# Reading a minibinder interface, mutation by mutation

The target is a putative bacterial pterin-4-alpha-carbinolamine dehydratase: MTYDKLDESGIAQELETVDGWAIEGGALTKQFGFERYKDGLVFAGAVGFAADELNHHPDLFVGYGKVRVSMVTHDAGGGLTAFDFELARRIDRLGK

The starting design is a 91-residue minibinder: GKKIIEVSINVFRIEDSIPLVIVLFQDSSGNIIMLGKDLAEIFLGEKIKIDKDIRKTADEIVEVLKKKGYKILSSEIKETENRVSEDLIIE

Predicted complex (target, then binder):
């Protein structure tokens, strides 16, 4: 994987590899829902471990019954790279 | 301080790696402590045996809690492909 900014075609291809993610304000974003606050808190912790393992870190918003995950690659001028989508794939697997 | 009254055991299947363990403890005042495997081992004073079968890993954590002296009043388990969650009410 490289930090090269993906073009529109690359982004379209990568979006086929993830489930329910969207580009919002340039960031690859998904919201996960949970019945209880602590279920979301545990999930956010698991995302943090996955982010550290990949050395690629999203922004996390932990609200009541929801966790929103949002990421860009700052080193690619705020665009999206293969690392954003690899992390998103790993996060999808945590939620399965 | 406060008495632990709930424990939430969470074990995640990770492709090509050992499972990820997160244990959440809640006391009688509503305070929450969320620990990964290593800190949970320190907190509980016992090693947690990891098995690639995430249900067995959750069962091992229950045994560690019992060995520490927790009395489990009830247990509720939920399983998905990549996660076991076990919620315990503690005396």
């Amino acid at each position: 994987m490289t930090y090269d900014k993906l073009d529109e075609s690359g982004i379209a291809q990568e979006l086929e590899t993830v489930d329910g993610w969207a580009i919002e304000g340039g960031a690859l974003t998904k919201q996960f829902g949970f019945e209880r606050y602590k279920d979301g808190l545990v999930f956010a912790g698991a995302v943090g471990f996955a982010a550290d393992e990949l050395n690629h870190h999203p922004d996390l918003f932990v609200g009541y019954g929801k966790v929103r995950v949002s990421m860009v690659t700052h080193d690619a001028g705020g665009g999206l790279t293969a690392f954003d989508f690899e992390l998103a794939r790993r996060i999808d697997r945590l939620g399965k | 301080g406060k008495k632990i009254i709930e424990v939430s055991i969470n074990v995640f299947r990770i492709e090509d790696s050992i499972p990820l363990v997160i244990v959440l403890f809640q006391d009688s005042s509503g305070n929450i402590i969320m620990l990964g495997k290593d800190l949970a081992e320190i907190f509980l004073g016992e090693k947690i045996k990891i098995d690639k079968d995430i249900r067995k890993t959750a069962d091992e954590i229950v045994e560690v809690l019992k060995k520490k002296g927790y009395k489990i009043l009830s247990s509720e388990i939920k399983e998905t492909e990549n996660r076991v969650s076990e919620d315990l009410i503690i005396e």

The site is a largely helical face of the target, where L41, V42, G45, A46, F49 and L94 form a nonpolar patch bordered by R36, K38, R93 and the terminal K96. The binder covers it mainly with side chains from its strands.

All structures and changes in binding described here come from computer prediction, not experiment. Each round mutates the reference, the best design so far, which at first is the starting design.

## N10D/E81D

What is the expected affinity change for N10D/E81D? A decrease.

In the binder's first strand, D10 rests on target V42 as N10 did, but brings a charge to a nonpolar surface. Loop residue 81 loses its faint touch on target K96. Either mutation could be responsible, and new contacts with target K38 and L41 do not compensate.

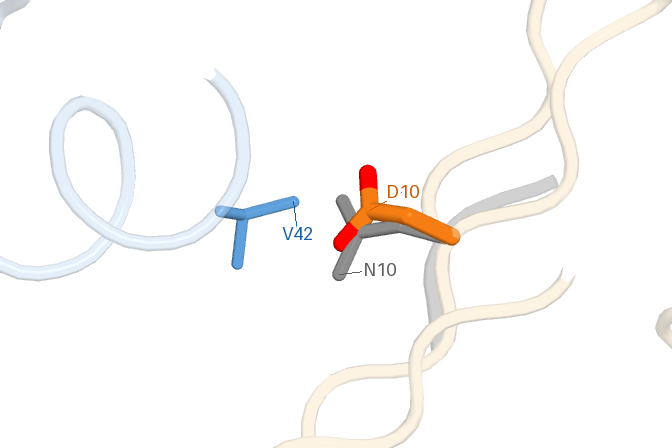
N10D near target V42, with the old side chain gray, the new one orange and target residues blue. In every panel, a dashed line is a polar contact in that particular model; the text counts only contacts that most of the models share.

## F12A/L24F

How does F12A/L24F fare against the reference? It is predicted to fare far worse.

F12, in the binder's first strand, covers target V42, A46 and L94, while L24, in the second, lies against target K38 and V42. The variant has no reliable placement on the target. Removing one ring may leave a hollow, and adding another may crowd the interface.

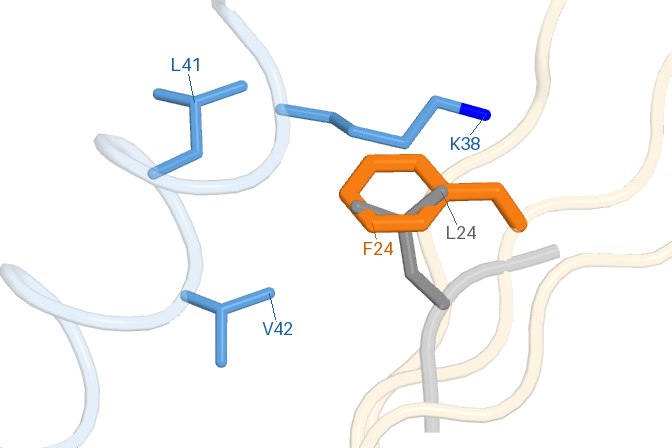
L24F beside target K38, L41 and V42.

## E6D

Does E6D improve recognition of the target? No, predicted recognition is about the same.

Shortening this first-strand acid removes its salt bridge to target K38, and binder L24 also leaves that lysine. A new bridge between binder K78 and target E35 may offset the loss. The reference keeps E6.

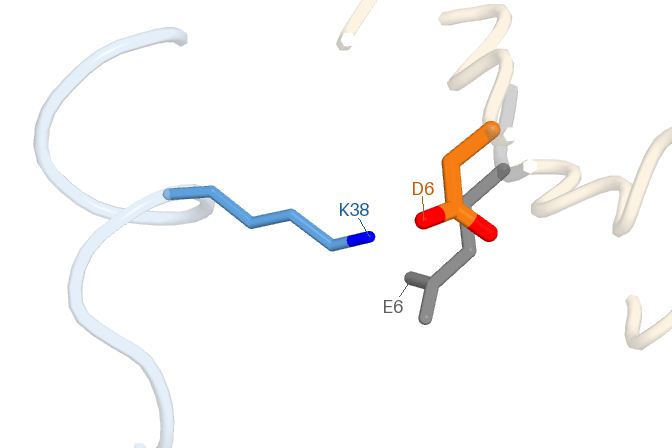
E6D and target K38.

## E81V

Is E81V predicted to improve on the reference? No, it is a step backward.

Binder E81 only grazes target K96, and valine makes no lasting contact. However, its neighbours T80 and N82 both lose hydrogen bonds to that lysine's backbone. Position 81 may matter by shaping the loop that presents them.

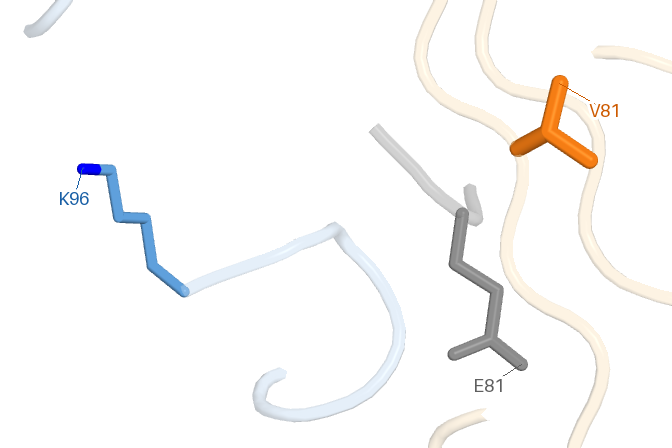
E81V near target K96.

## N82Q

What should N82Q do to affinity? The prediction is a decrease.

In the same binder loop, N82 hydrogen-bonds to the backbone of target R93 and, through its own backbone, to target K96. Glutamine only brushes both, and binder E15 loses its salt bridge to R93. The amide is unchanged, so the extra carbon probably spoils the geometry.

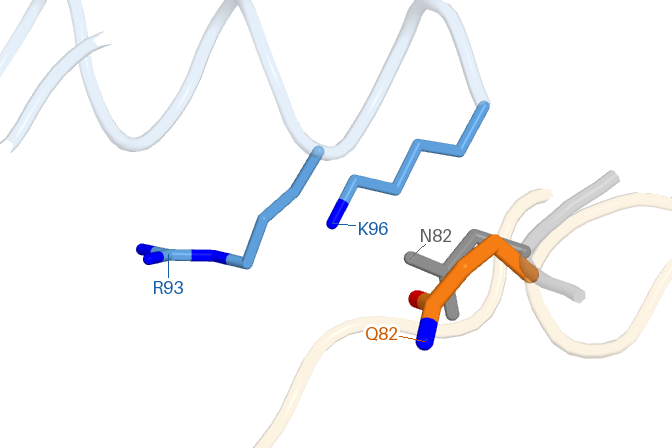
N82Q with target R93 and K96.

## I54L

How does I54L compare with the reference? It is expected to fare about equally.

Position 54 lies in the binder's second helix, where neither side chain holds a contact with the target. Elsewhere, binder Q26 gains a hydrogen bond to target K38, and binder E15 nears the like-charged target E86. I54 stays.

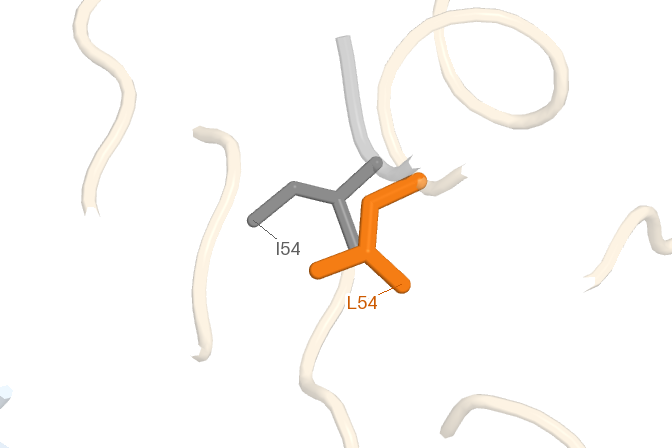
I54L, with no target residue close enough to draw.

## E6I/T80Y

Does E6I/T80Y confer better recognition? No, predicted recognition worsens.

Isoleucine cannot keep binder E6's salt bridge to target K38. In the fourth strand, tyrosine gives up T80's packing and backbone hydrogen bond with target K96. Binder L24 also leaves target K38 and V42. New salt bridges to target E35 and K38 apparently cannot repay these combined losses.

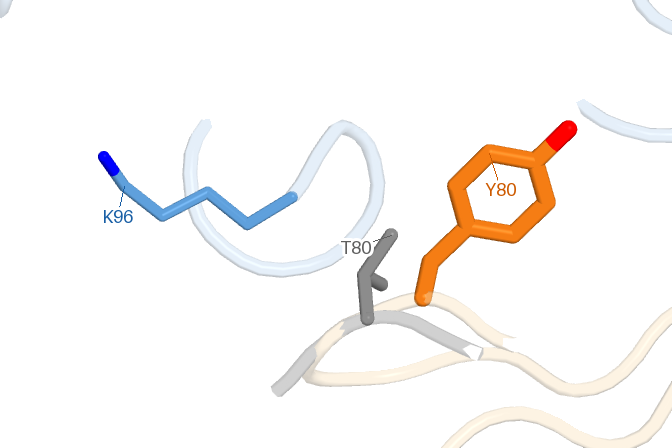
T80Y beside target K96.

## R83E

Would R83E be an improvement on the reference? No, it is predicted to be a setback.

R83, in the binder's fifth strand, lightly touches target D39 and V42, whereas glutamate just reaches target K96. Binder N82 loses its backbone bond to K96, and binder L24 leaves V42. Reversing the charge near the acidic D39 may unsettle this edge.

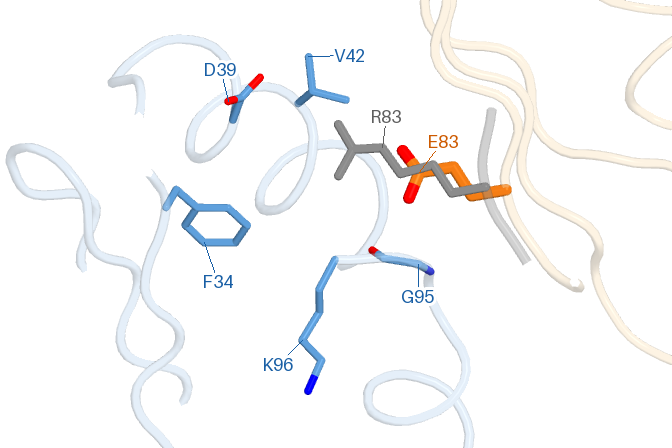
R83E among target F34, D39, V42, G95 and K96.

## E6K/D87E

What affinity change is expected from E6K/D87E? A large decrease.

In the reference, binder E6 pairs with target K38, and fifth-strand D87 with target R36. The variant has no dependable bound structure. Lysine may repel K38, and the longer acid may suit R36 less well, but their effects cannot be separated.

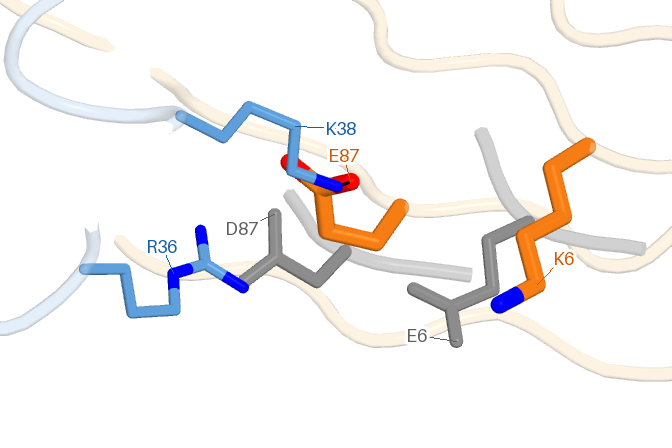
D87E and E6K with target R36 and K38.

## F12L

How does F12L fare against the target? Worse than the reference, in the prediction.

Leucine only skims target V42 and A46, where the binder's phenylalanine packs against both and against target L94. Binder M34 leaves V42, and binder N82 loses its bond to target R93, though binder R83 gains a salt bridge to target D39. Being nonpolar seems insufficient here without the ring's breadth.

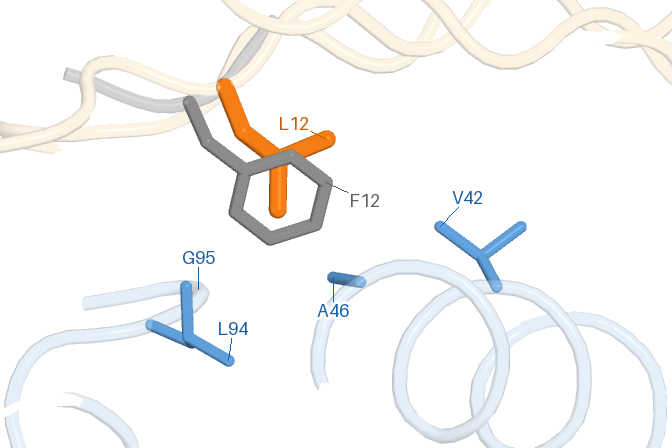
F12L facing target V42, A46, L94 and G95.

## E6A/N10V

Does E6A/N10V improve recognition? No, it is predicted to worsen sharply.

Binder V10 still rests on target V42. Alanine drops the salt bridge to target K38, which also loses binder L24 but gains a hydrogen bond from binder S8. E6D sheds the same contacts harmlessly, so they do not explain a fall this large.

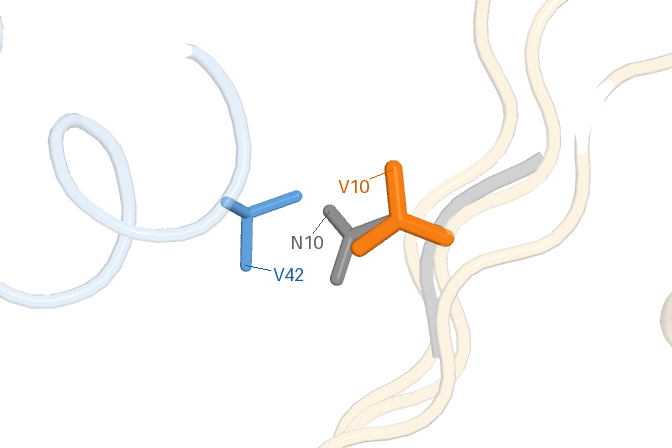
N10V against target V42.

## L24V/T80S

Is L24V/T80S predicted to be a step forward? No, a step backward.

The shorter V24 leaves target K38 and hardly reaches target V42. Serine keeps the hydrogen bond to the backbone of target K96 but loses threonine's packing, and binder I22 parts from target F49. Together, the smaller side chains probably loosen the fit.

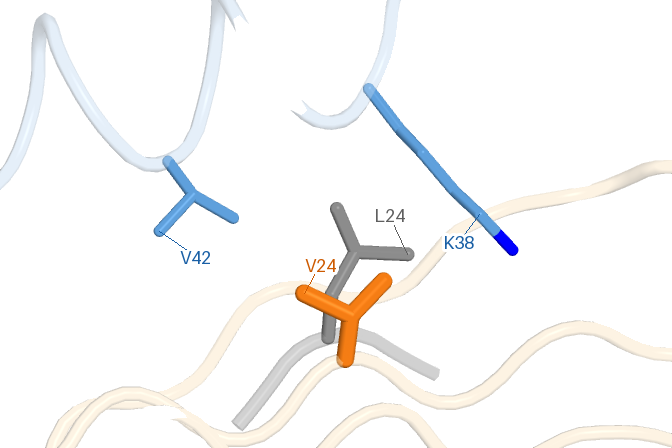
L24V near target K38 and V42.

## M34I/L35A

What is the expected affinity change for M34I/L35A? An increase.

Both positions lie in the binder's third strand. M34 packs against target L41 and V42, I34 against L41 alone, and position 35 has no stable target contact either way. Binder N82 gains packing on target K96, while binder I22 leaves target G45. The contacts offer no clear explanation, and neither mutation can take sole credit. This variant becomes the reference.

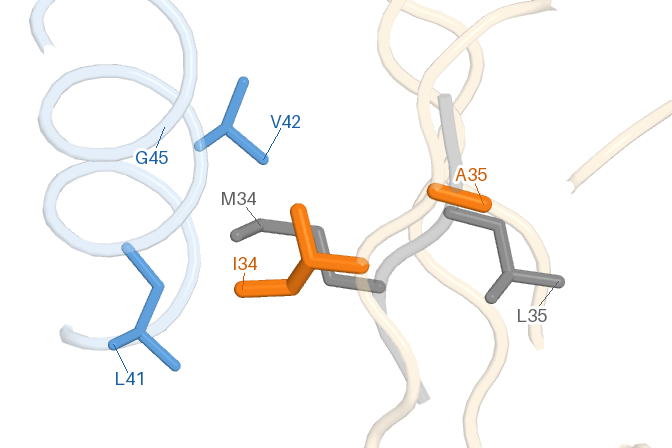
M34I and L35A with target L41, V42 and G45.

## N10I/L24N

How does N10I/L24N fare against this reference? Far worse, by prediction.

Binder N10 and L24 both lie against target V42, with L24 also meeting target K38. Swapping their polar and nonpolar characters leaves no convincing model of the complex. Asparagine may be a poor partner for leucine's greasy contacts, or a branched residue may fit badly at position 10.

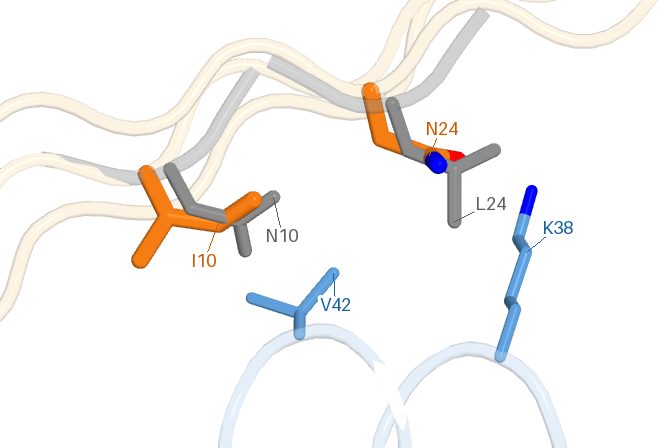
L24N and N10I near target K38 and V42.

## T80K

Does T80K sharpen recognition of the target? No, predicted recognition is essentially unaffected.

The binder's new lysine packs against target K96 in place of threonine's hydrogen bond to that residue's backbone. One kind of contact seems able to stand in for the other. The reference keeps T80.

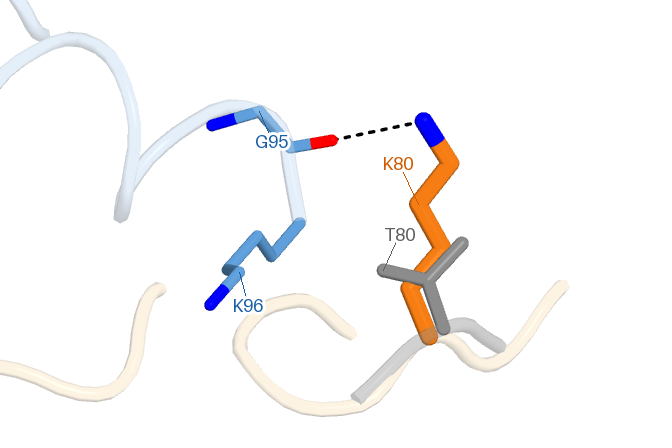
T80K beside target G95 and K96.

## L20K

Is L20K predicted to improve on the reference? Yes, by a wide margin.

L20, in the binder's second strand, packs against target A46 and F49. Lysine keeps only F49, plausibly laying its carbon chain on the ring with its charge toward water. In the nearby binder loop, I14 gains target A50 and L94, and E15 packs against target R90.

Binder F12, L24 and T80 give up contacts with target L94, V42 and K96, respectively. The gain may therefore come from a shift that seats the loop better. This variant becomes the reference.

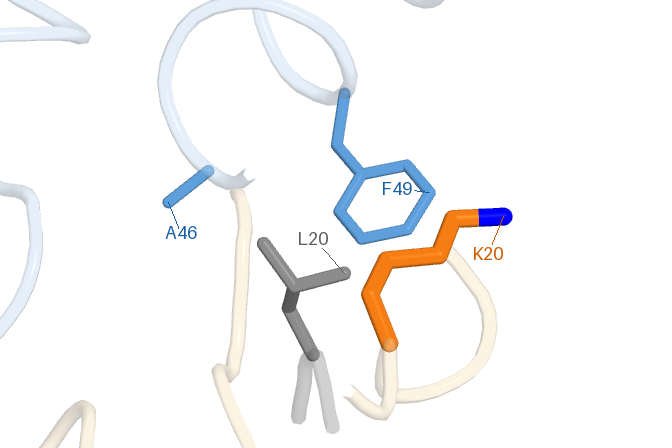
L20K with target A46 and F49.

## E6R/N82L

What should E6R/N82L do to affinity? A large decrease is expected.

Binder N82 now hydrogen-bonds to the backbones of target R93 and K96 and packs against target G95 and K96. Leucine's side chain cannot form such bonds, and arginine replaces binder E6's attraction to target K38 with a like charge. Either could explain why the variant finds no credible position.

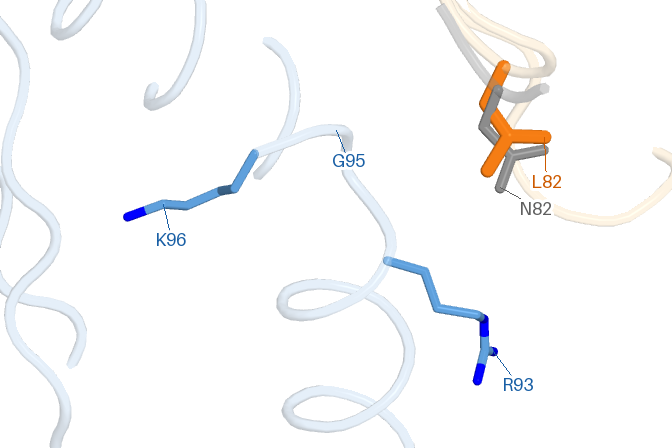
N82L near target R93, G95 and K96.

## R83T

How does R83T compare with the reference? It is predicted to fare worse.

Binder R83 now rests on target G95, whereas threonine packs against target L94. Binder I14 exchanges L94 for target E53, and binder T80 and N82 lose their contacts with G95. As with R83E, replacing arginine seems to disturb the neighbouring hold on the target's tail.

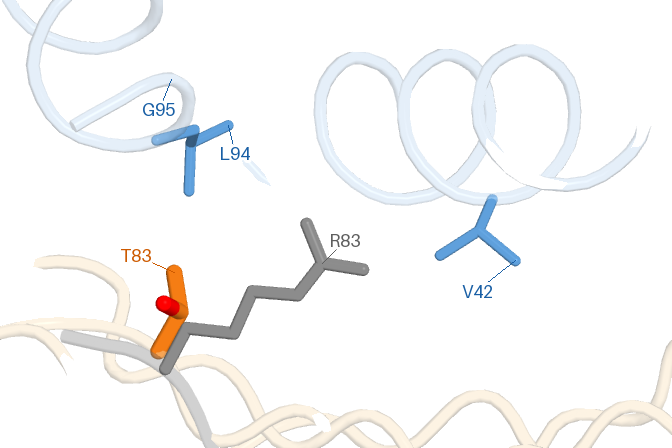
R83T among target V42, L94 and G95.

## The resulting design

The best design carries L20K/M34I/L35A and is predicted to bind far better than the start, with a confidently modelled interface: GKKIIEVSINVFRIEDSIPKVIVLFQDSSGNIIIAGKDLAEIFLGEKIKIDKDIRKTADEIVEVLKKKGYKILSSEIKETENRVSEDLIIE

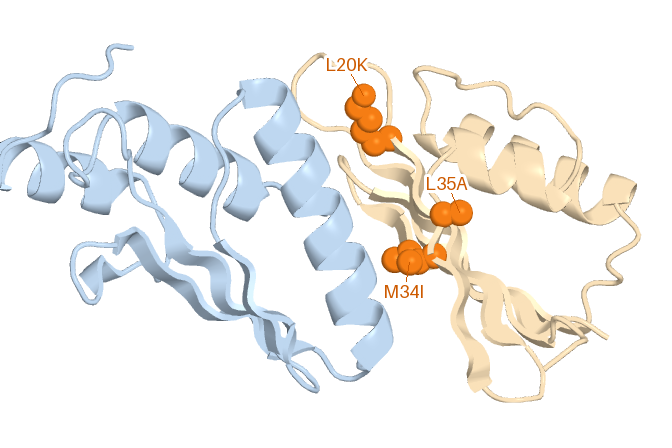
The final complex, with the target pale blue, the binder pale orange and side chains that differ from the start as orange spheres.

## What this target wants

The predictions favor nonpolar cover for the target's helical patch: a broad ring at binder position 12 over V42 and A46, I22 across V42 to F49, and I14 against F49, A50 and L94. Beside target F49, lysine is preferred to leucine at binder position 20. Binder I34 meets target L41, though its support comes only alongside A35.

At the target's tail, they favor binder N82, whose short amide reaches the backbone, flanked by E81 and R83. Binder position 80 accepts threonine or lysine.

Around the rim, binder acids E6, E15 and D87 pair with target K38, R93 and R36. Position 6 tolerates aspartate, while every variant without an acid there is predicted to bind worse, always with a second mutation present.

The predictions argue against shrinking binder F12, lengthening N82 or replacing E81 or R83, however light their contacts look. Keeping binder N10 and L24 also appears safer, although they are only ever changed in double mutants.